Binder design against an archaeal 4Fe-4S binding protein

A histidine, flanked by a cysteine and a serine where a loop runs into a helix, marks the site on this target, a 4Fe-4S binding protein from a Candidatus Bathyarchaeota archaeon. The minibinder has 63 residues and faces the site with its second and third helices. All structures and binding outcomes here are predictions, with no affinity measurements behind them.

Target sequence: MAKKTIVVNPRLCVGCHSCEVACKQINKLPIGVFRIKVERNGPCYDKNGKLTIRFRIVRCTQCEKPRCVFACPTKALKKQNSGVVTVDKDLCNGCGECIEACPIHAIWLNPETGKIEKCDMCVDKNLEIPPCVKHCMSKALCYNDPYYPLGIPW

Starting binder: PPYSYDELLEIYENAKNYSDDEKQEGIFIFQEEFEYLAAYSGDEDLHFKVRDLYKEFLKIIRQ

Predicted starting complex, target first:
Amino acid sequence: MAKKTIVVNPRLCVGCHSCEVACKQINKLPIGVFRIKVERNGPCYDKNGKLTIRFRIVRCTQCEKPRCVFACPTKALKKQNSGVVTVDKDLCNGCGECIEACPIHAIWLNPETGKIEKCDMCVDKNLEIPPCVKHCMSKALCYNDPYYPLGIPW
Amino acid sequence: PPYSYDELLEIYENAKNYSDDEKQEGIFIFQEEFEYLAAYSGDEDLHFKVRDLYKEFLKIIRQ
């Protein structure tokens, strides 16, 4: 059985932030807290002198050698056999060592719970498709599709 | 929010007559709205309504 993954093509992203909102809805995240974040780069001039805006989609990529797991003093973060890095909220003390260790800055502190938040592929939600992918109308996010989407306009 | 829905709707309704500069301004206006709604709003239904309007706007300006 093929491993389920979320594939990202940021060149298709239109910056609507719907993935953030969908993720906050299903994971009950407060204002300023993320598991996926769209970052805008620009406006700036490209190599041809045209004004452009680009987007970066920041989420945990479930690293093969997760620095966040090695940094966690309570072992709240664990790389599962599925390849997903999970967070045990009962063990997490909110110290932020994983936040500093993450090379792509894909871990956030939740001030309401005192625990960290990161994308876990919605593994505990028993869903056919993660809501961030479902609400991504530009197909910059794709689920269980190893091929790059064709960049369908709307 | 930075803009009302009616202000965003007006941008969409005028979009086919926009110059390149006006198209870019429309993109930035929607981007400001999305950044606010995602960061500070608890109104997911409004966010997705604005997203759907933006989808139609992009179809017009990218023809």

Each trial changes the running best and is compared with it.

Trial 1 makes F28L in the binder's second helix, and the change is predicted to be advantageous. Phe28 lies against the target's Leu51 and Ile53, whereas leucine keeps Ile53 and trades Leu51 for Pro43. The binder's Gln24 now reaches target Leu51, and its Gln31 reaches target Arg40, so the smaller hydrophobic side chain may let the helix settle better. This becomes the running best.

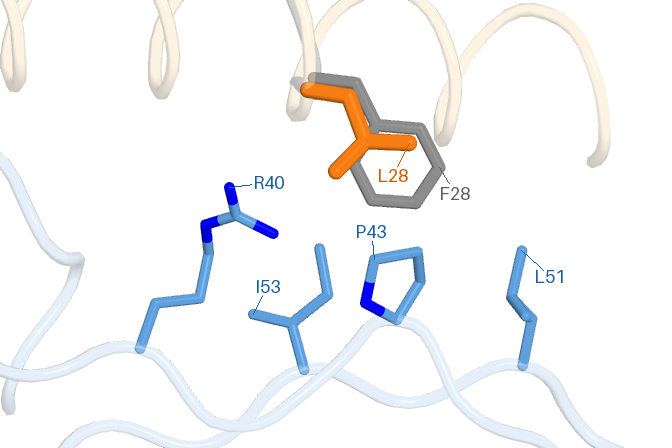
F28L beside target Arg40, Pro43, Leu51 and Ile53, with the old side chain gray, the new one orange and target residues blue. The close-ups each come from a single predicted structure, whose polar contacts are dashed; the text counts only contacts that most of the models share.

Trial 2, A38E in the same helix, is predicted to be severely damaging. Ala38 rests against the target's His17 and Glu20, and the variant cannot be placed reliably. Glutamate may be too large here and may also repel Glu20.

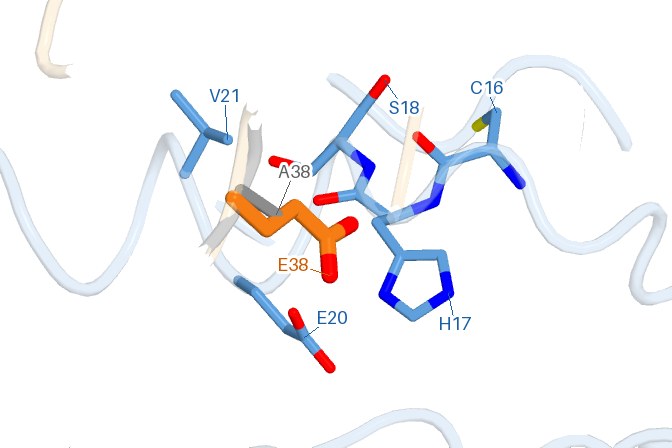
A38E laid onto the earlier design's pose, near target Cys16, His17, Ser18, Glu20 and Val21.

With A38K, trial 3 is expected to give a much weaker binder, again with no dependable pose. Lysine could in principle pair with target Glu20, yet both charges fare badly, which suggests a lack of room for long side chains. Ala38 stays.

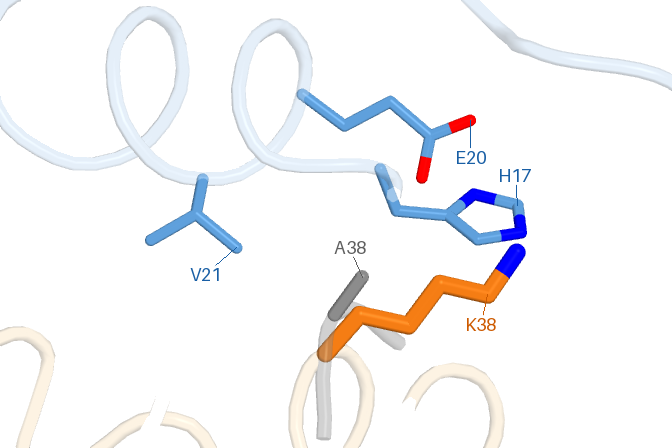
A38K near target His17, Glu20 and Val21.

Trial 4 introduces Q31E, also in the second helix, and is expected to yield a stronger binder. Gln31 hydrogen-bonds to the backbone of the target's Val14 and Gly15. Glutamate gives up those bonds but stays against Gly15, Arg40 and Phe55, forming a salt bridge with Arg40 and a hydrogen bond to His17. A carboxylate plausibly suits this pair better than a neutral amide does. The binder's Asp21 and Ile27 also gain contact with target Leu51 and Phe55 respectively, while its Ala38 loses His17 and its Phe48 loses Ser18. Glu31 is carried forward.

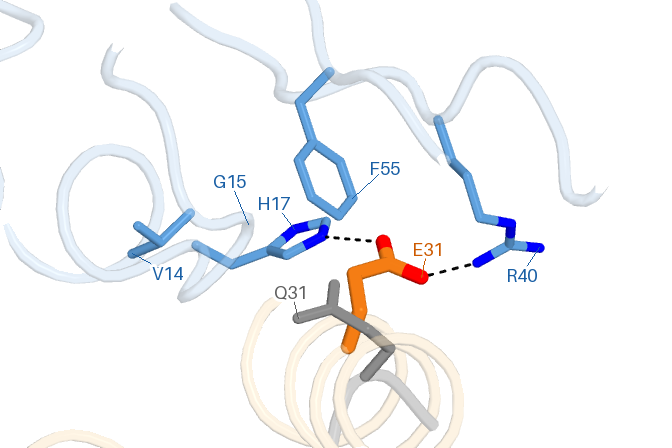
Q31E among target Val14, Gly15, His17, Arg40 and Phe55.

Trial 5 combines L28S and E31P, a pairing predicted to be highly damaging. In the running best, Leu28 touches the target's Arg40 and Pro43, next to the salt bridge made by Glu31. Serine offers less hydrophobic surface and proline has no charge, but the variant's placement is uncertain and this trial cannot separate their effects.

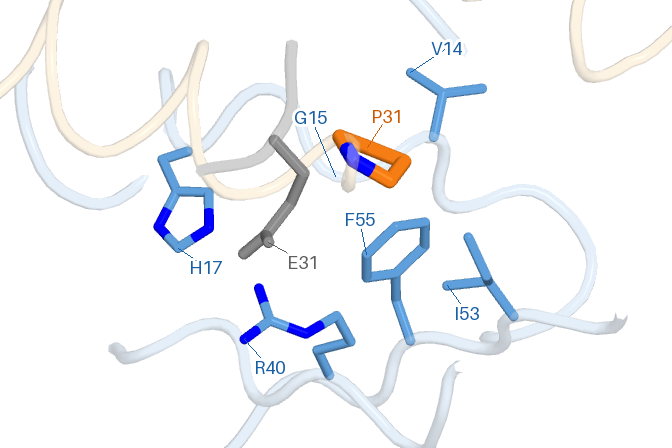
E31P laid onto the earlier design's pose, near target Val14, Gly15, His17, Arg40, Ile53 and Phe55.

In trial 6, E44R in the third helix is predicted to be tolerated. Both side chains lie along the target's Val21 and Gln25, though arginine drops the hydrogen bond to Gln25. Neither that bond nor the sign of the charge seems to matter much. The running best keeps Glu44.

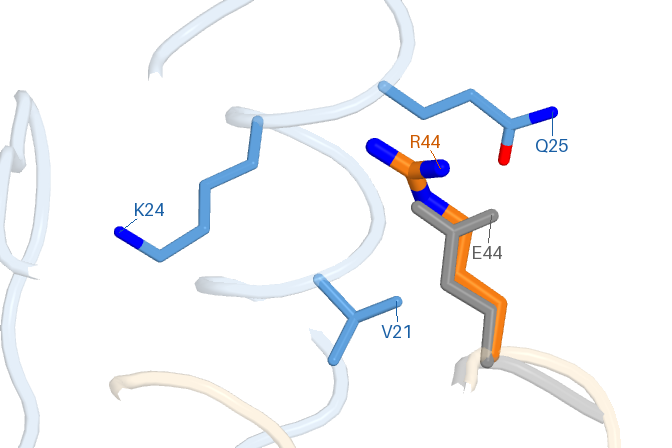
E44R beside target Val21, Lys24 and Gln25.

The F34N variant of trial 7 is expected to be a far weaker binder. From the second helix, the binder's Phe34 covers target Cys16 and His17. No trustworthy pose emerges with asparagine, which is probably too small and polar to replace the ring against this loop.

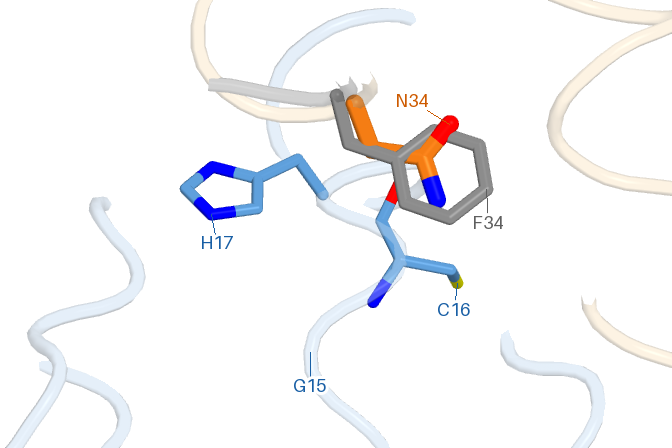
F34N laid onto the earlier design's pose, near target Gly15, Cys16 and His17.

Trial 8 makes E31P alone, and it is predicted to be very damaging. The model again cannot settle on a placement. Proline removes the carboxylate that engages target His17 and Arg40, and it may also distort the helix. This change is enough to account for the outcome of trial 5, leaving the effect of L28S unknown.

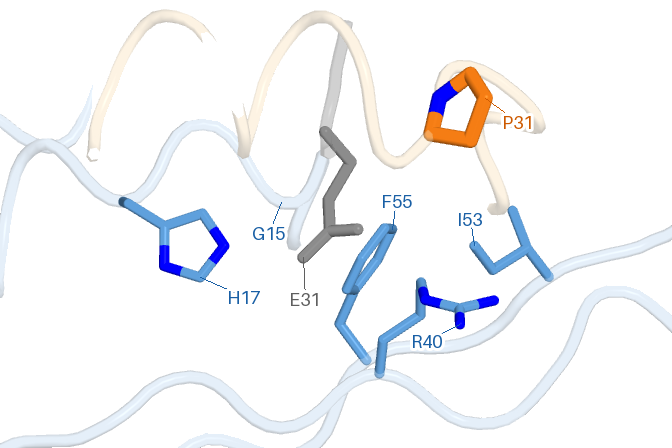
E31P near target Gly15, His17, Arg40, Ile53 and Phe55.

Trial 9 puts E44Y and K55Y into the third helix, and together they are predicted to be advantageous. Tyr44 keeps the contacts with target Val21 and Gln25, without the hydrogen bond. Where Lys55 touches only target Met137, Tyr55 also spreads over Val14 and Cys16 and hydrogen-bonds to the backbone of Ser138. The binder's Arg51 loses its bond to the backbone of target His135. Aromatic rings plausibly cover these largely nonpolar patches better than charged side chains, though neither change can take the credit alone. Both enter the running best.

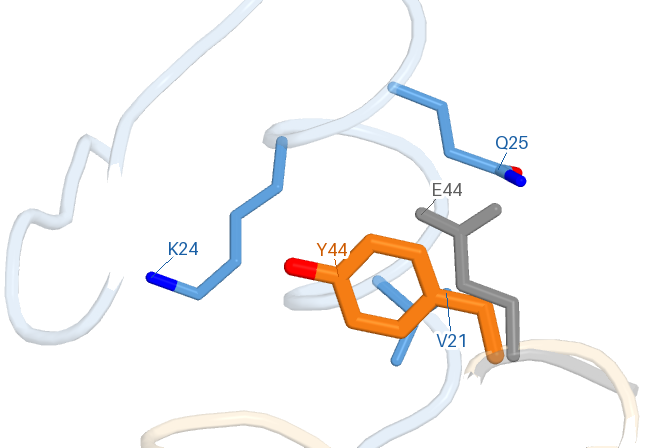
E44Y beside target Val21, Lys24 and Gln25.

For trial 10 the change is E31L, and a much weaker binder is expected. Its pose is unresolved. Leucine is comfortable in helices but cannot make Glu31's polar interactions with target His17 and Arg40, so losing those interactions is a likely problem shared with proline.

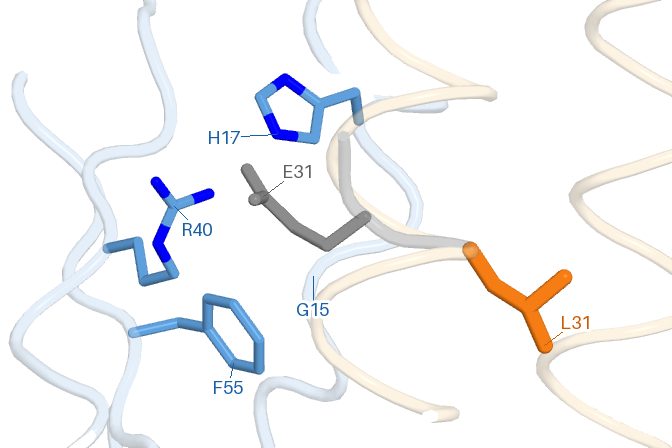
E31L laid onto the earlier design's pose, near target Gly15, His17, Arg40 and Phe55.

A39R, in the second helix, is predicted to be tolerated in trial 11. Ala39 touches the target's Phe34 and makes a backbone hydrogen bond with its Gly32. Arginine keeps Phe34, loses the Gly32 bond, and gains a salt bridge to target Glu20 and a bond to the backbone of target Val38. It also brings positive charge close to target Lys37, and the binder's Ala38 loses touch with Glu20. Gains and costs may cancel, and Ala39 is retained.

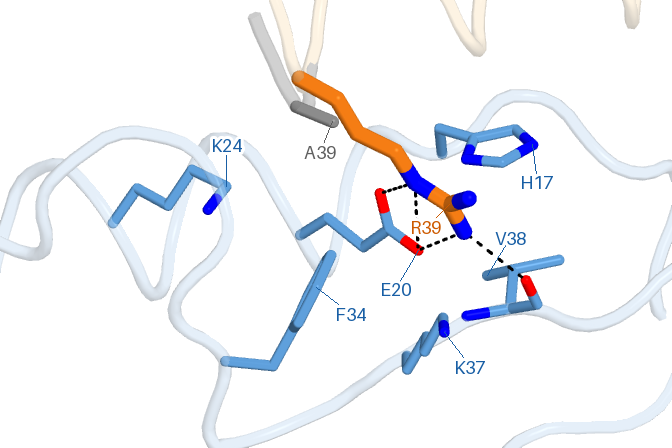
A39R among target His17, Glu20, Lys24, Phe34, Lys37 and Val38.

Trial 12 pairs E35Y in the second helix with the reversal Y44E, and is expected to give a weaker binder. Tyr35 touches target His17 as Glu35 does, Glu44 regains its hydrogen bond to target Gln25, and the binder's Ala39 loses contact with target Phe34. Removing the ring from target Val21 may contribute, but the contacts do not single out either change. Neither is kept.

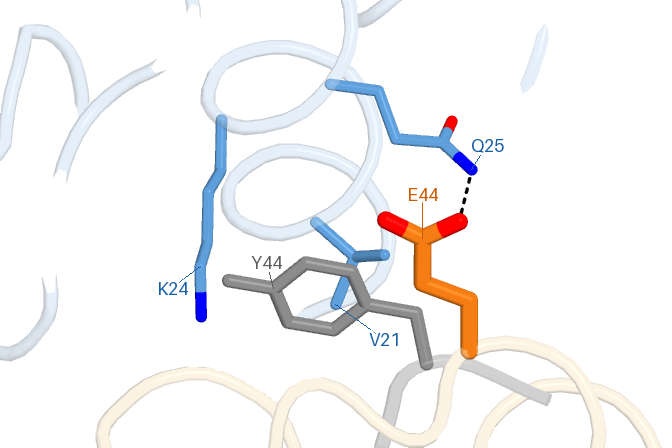
Y44E beside target Val21, Lys24 and Gln25.

Trial 13 tests D21I in the second helix, which is predicted to be tolerated. Asp21 lies against the target's Leu51, while isoleucine only grazes it. The added hydrophobicity apparently finds little to bury, and Asp21 stays.

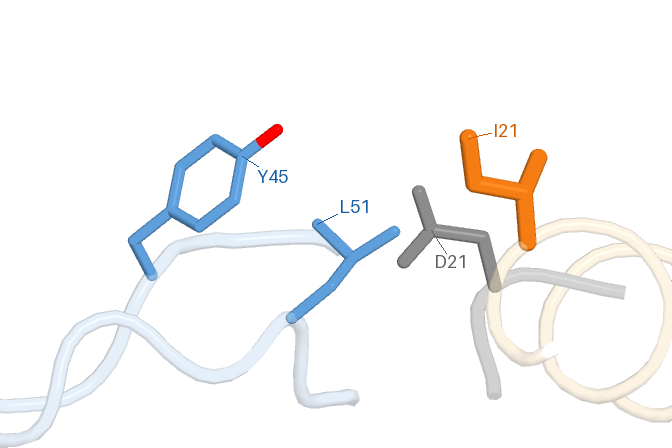
D21I near target Tyr45 and Leu51.

With E35D in trial 14, predicted binding is essentially unchanged. The shorter acid still touches target His17 and forms a salt bridge with Lys37, but it also approaches the like charge of Glu20, which may offset the gain. It is not adopted.

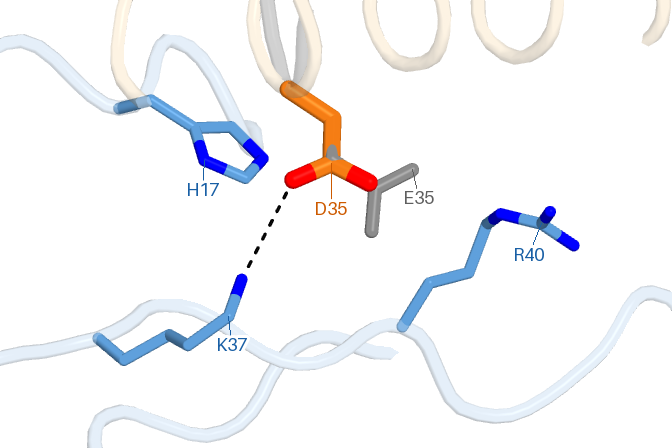
E35D near target His17, Lys37 and Arg40.

Y40H, in the second helix, is predicted to be tolerated in trial 15. The binder's Tyr40 rests on target Ile31 and Gly32, whereas histidine just brushes Ile31. That contact seems to contribute little, and the running best stands.

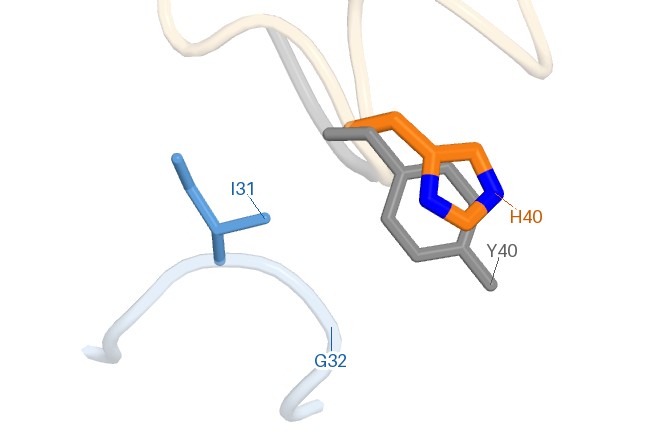
Y40H beside target Ile31 and Gly32.

Trial 16 makes E35W, and the variant is expected to bind about as well as the running best. Tryptophan keeps the contact with target His17, and the binder's Leu28 regains target Ile53. Tolerance of both aspartate and tryptophan suggests a permissive position and points tentatively to Y44E as the cost in trial 12, although E35Y is never tested alone. Glu35 stays.

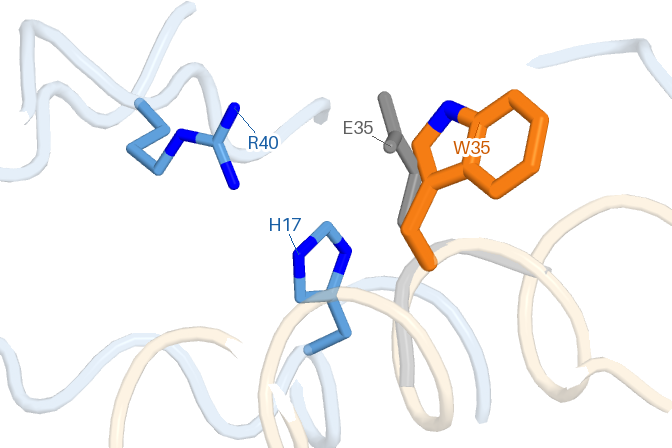
E35W near target His17 and Arg40.

The best design overall comes from trial 9 and carries F28L, Q31E, E44Y and K55Y. It is expected to be a far stronger binder than the starting design, and its interface is modelled with confidence.

Final binder: PPYSYDELLEIYENAKNYSDDEKQEGILIFEEEFEYLAAYSGDYDLHFKVRDLYYEFLKIIRQ

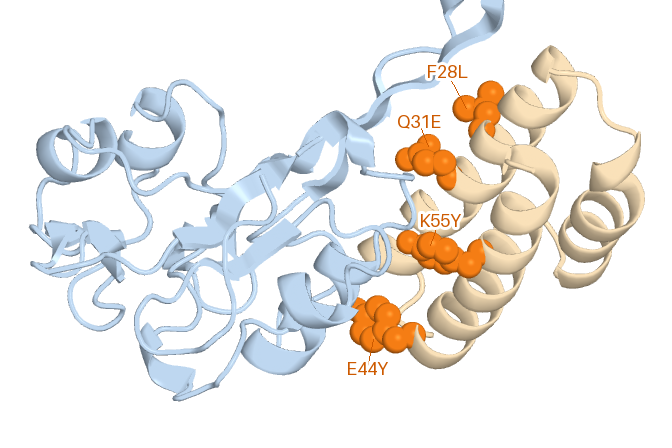
The final complex, with the target pale blue, the binder pale orange and side chains that differ from the start as orange spheres.

The predictions favor a binder built around the target's loop from Val14 to His17. They favor glutamate at binder position 31 to engage target His17 and Arg40, phenylalanine at 34 over Cys16 and His17, a small side chain at 38 beside Glu20, and leucine over phenylalanine at 28 near Pro43. Tyrosines at 44 and 55 are favored as a pair, one on target Val21 and Gln25, the other on Val14, Cys16 and Met137. The binder's His47, Phe48, Arg51, Tyr54 and Leu58 complete that face but are untested.

Binder positions 21, 35, 39 and 40 accept the single changes tried without predicted gain, even when a new salt bridge forms. The predictions argue most firmly against proline or leucine at 31, a small polar residue such as asparagine at 34, and long charged side chains at 38.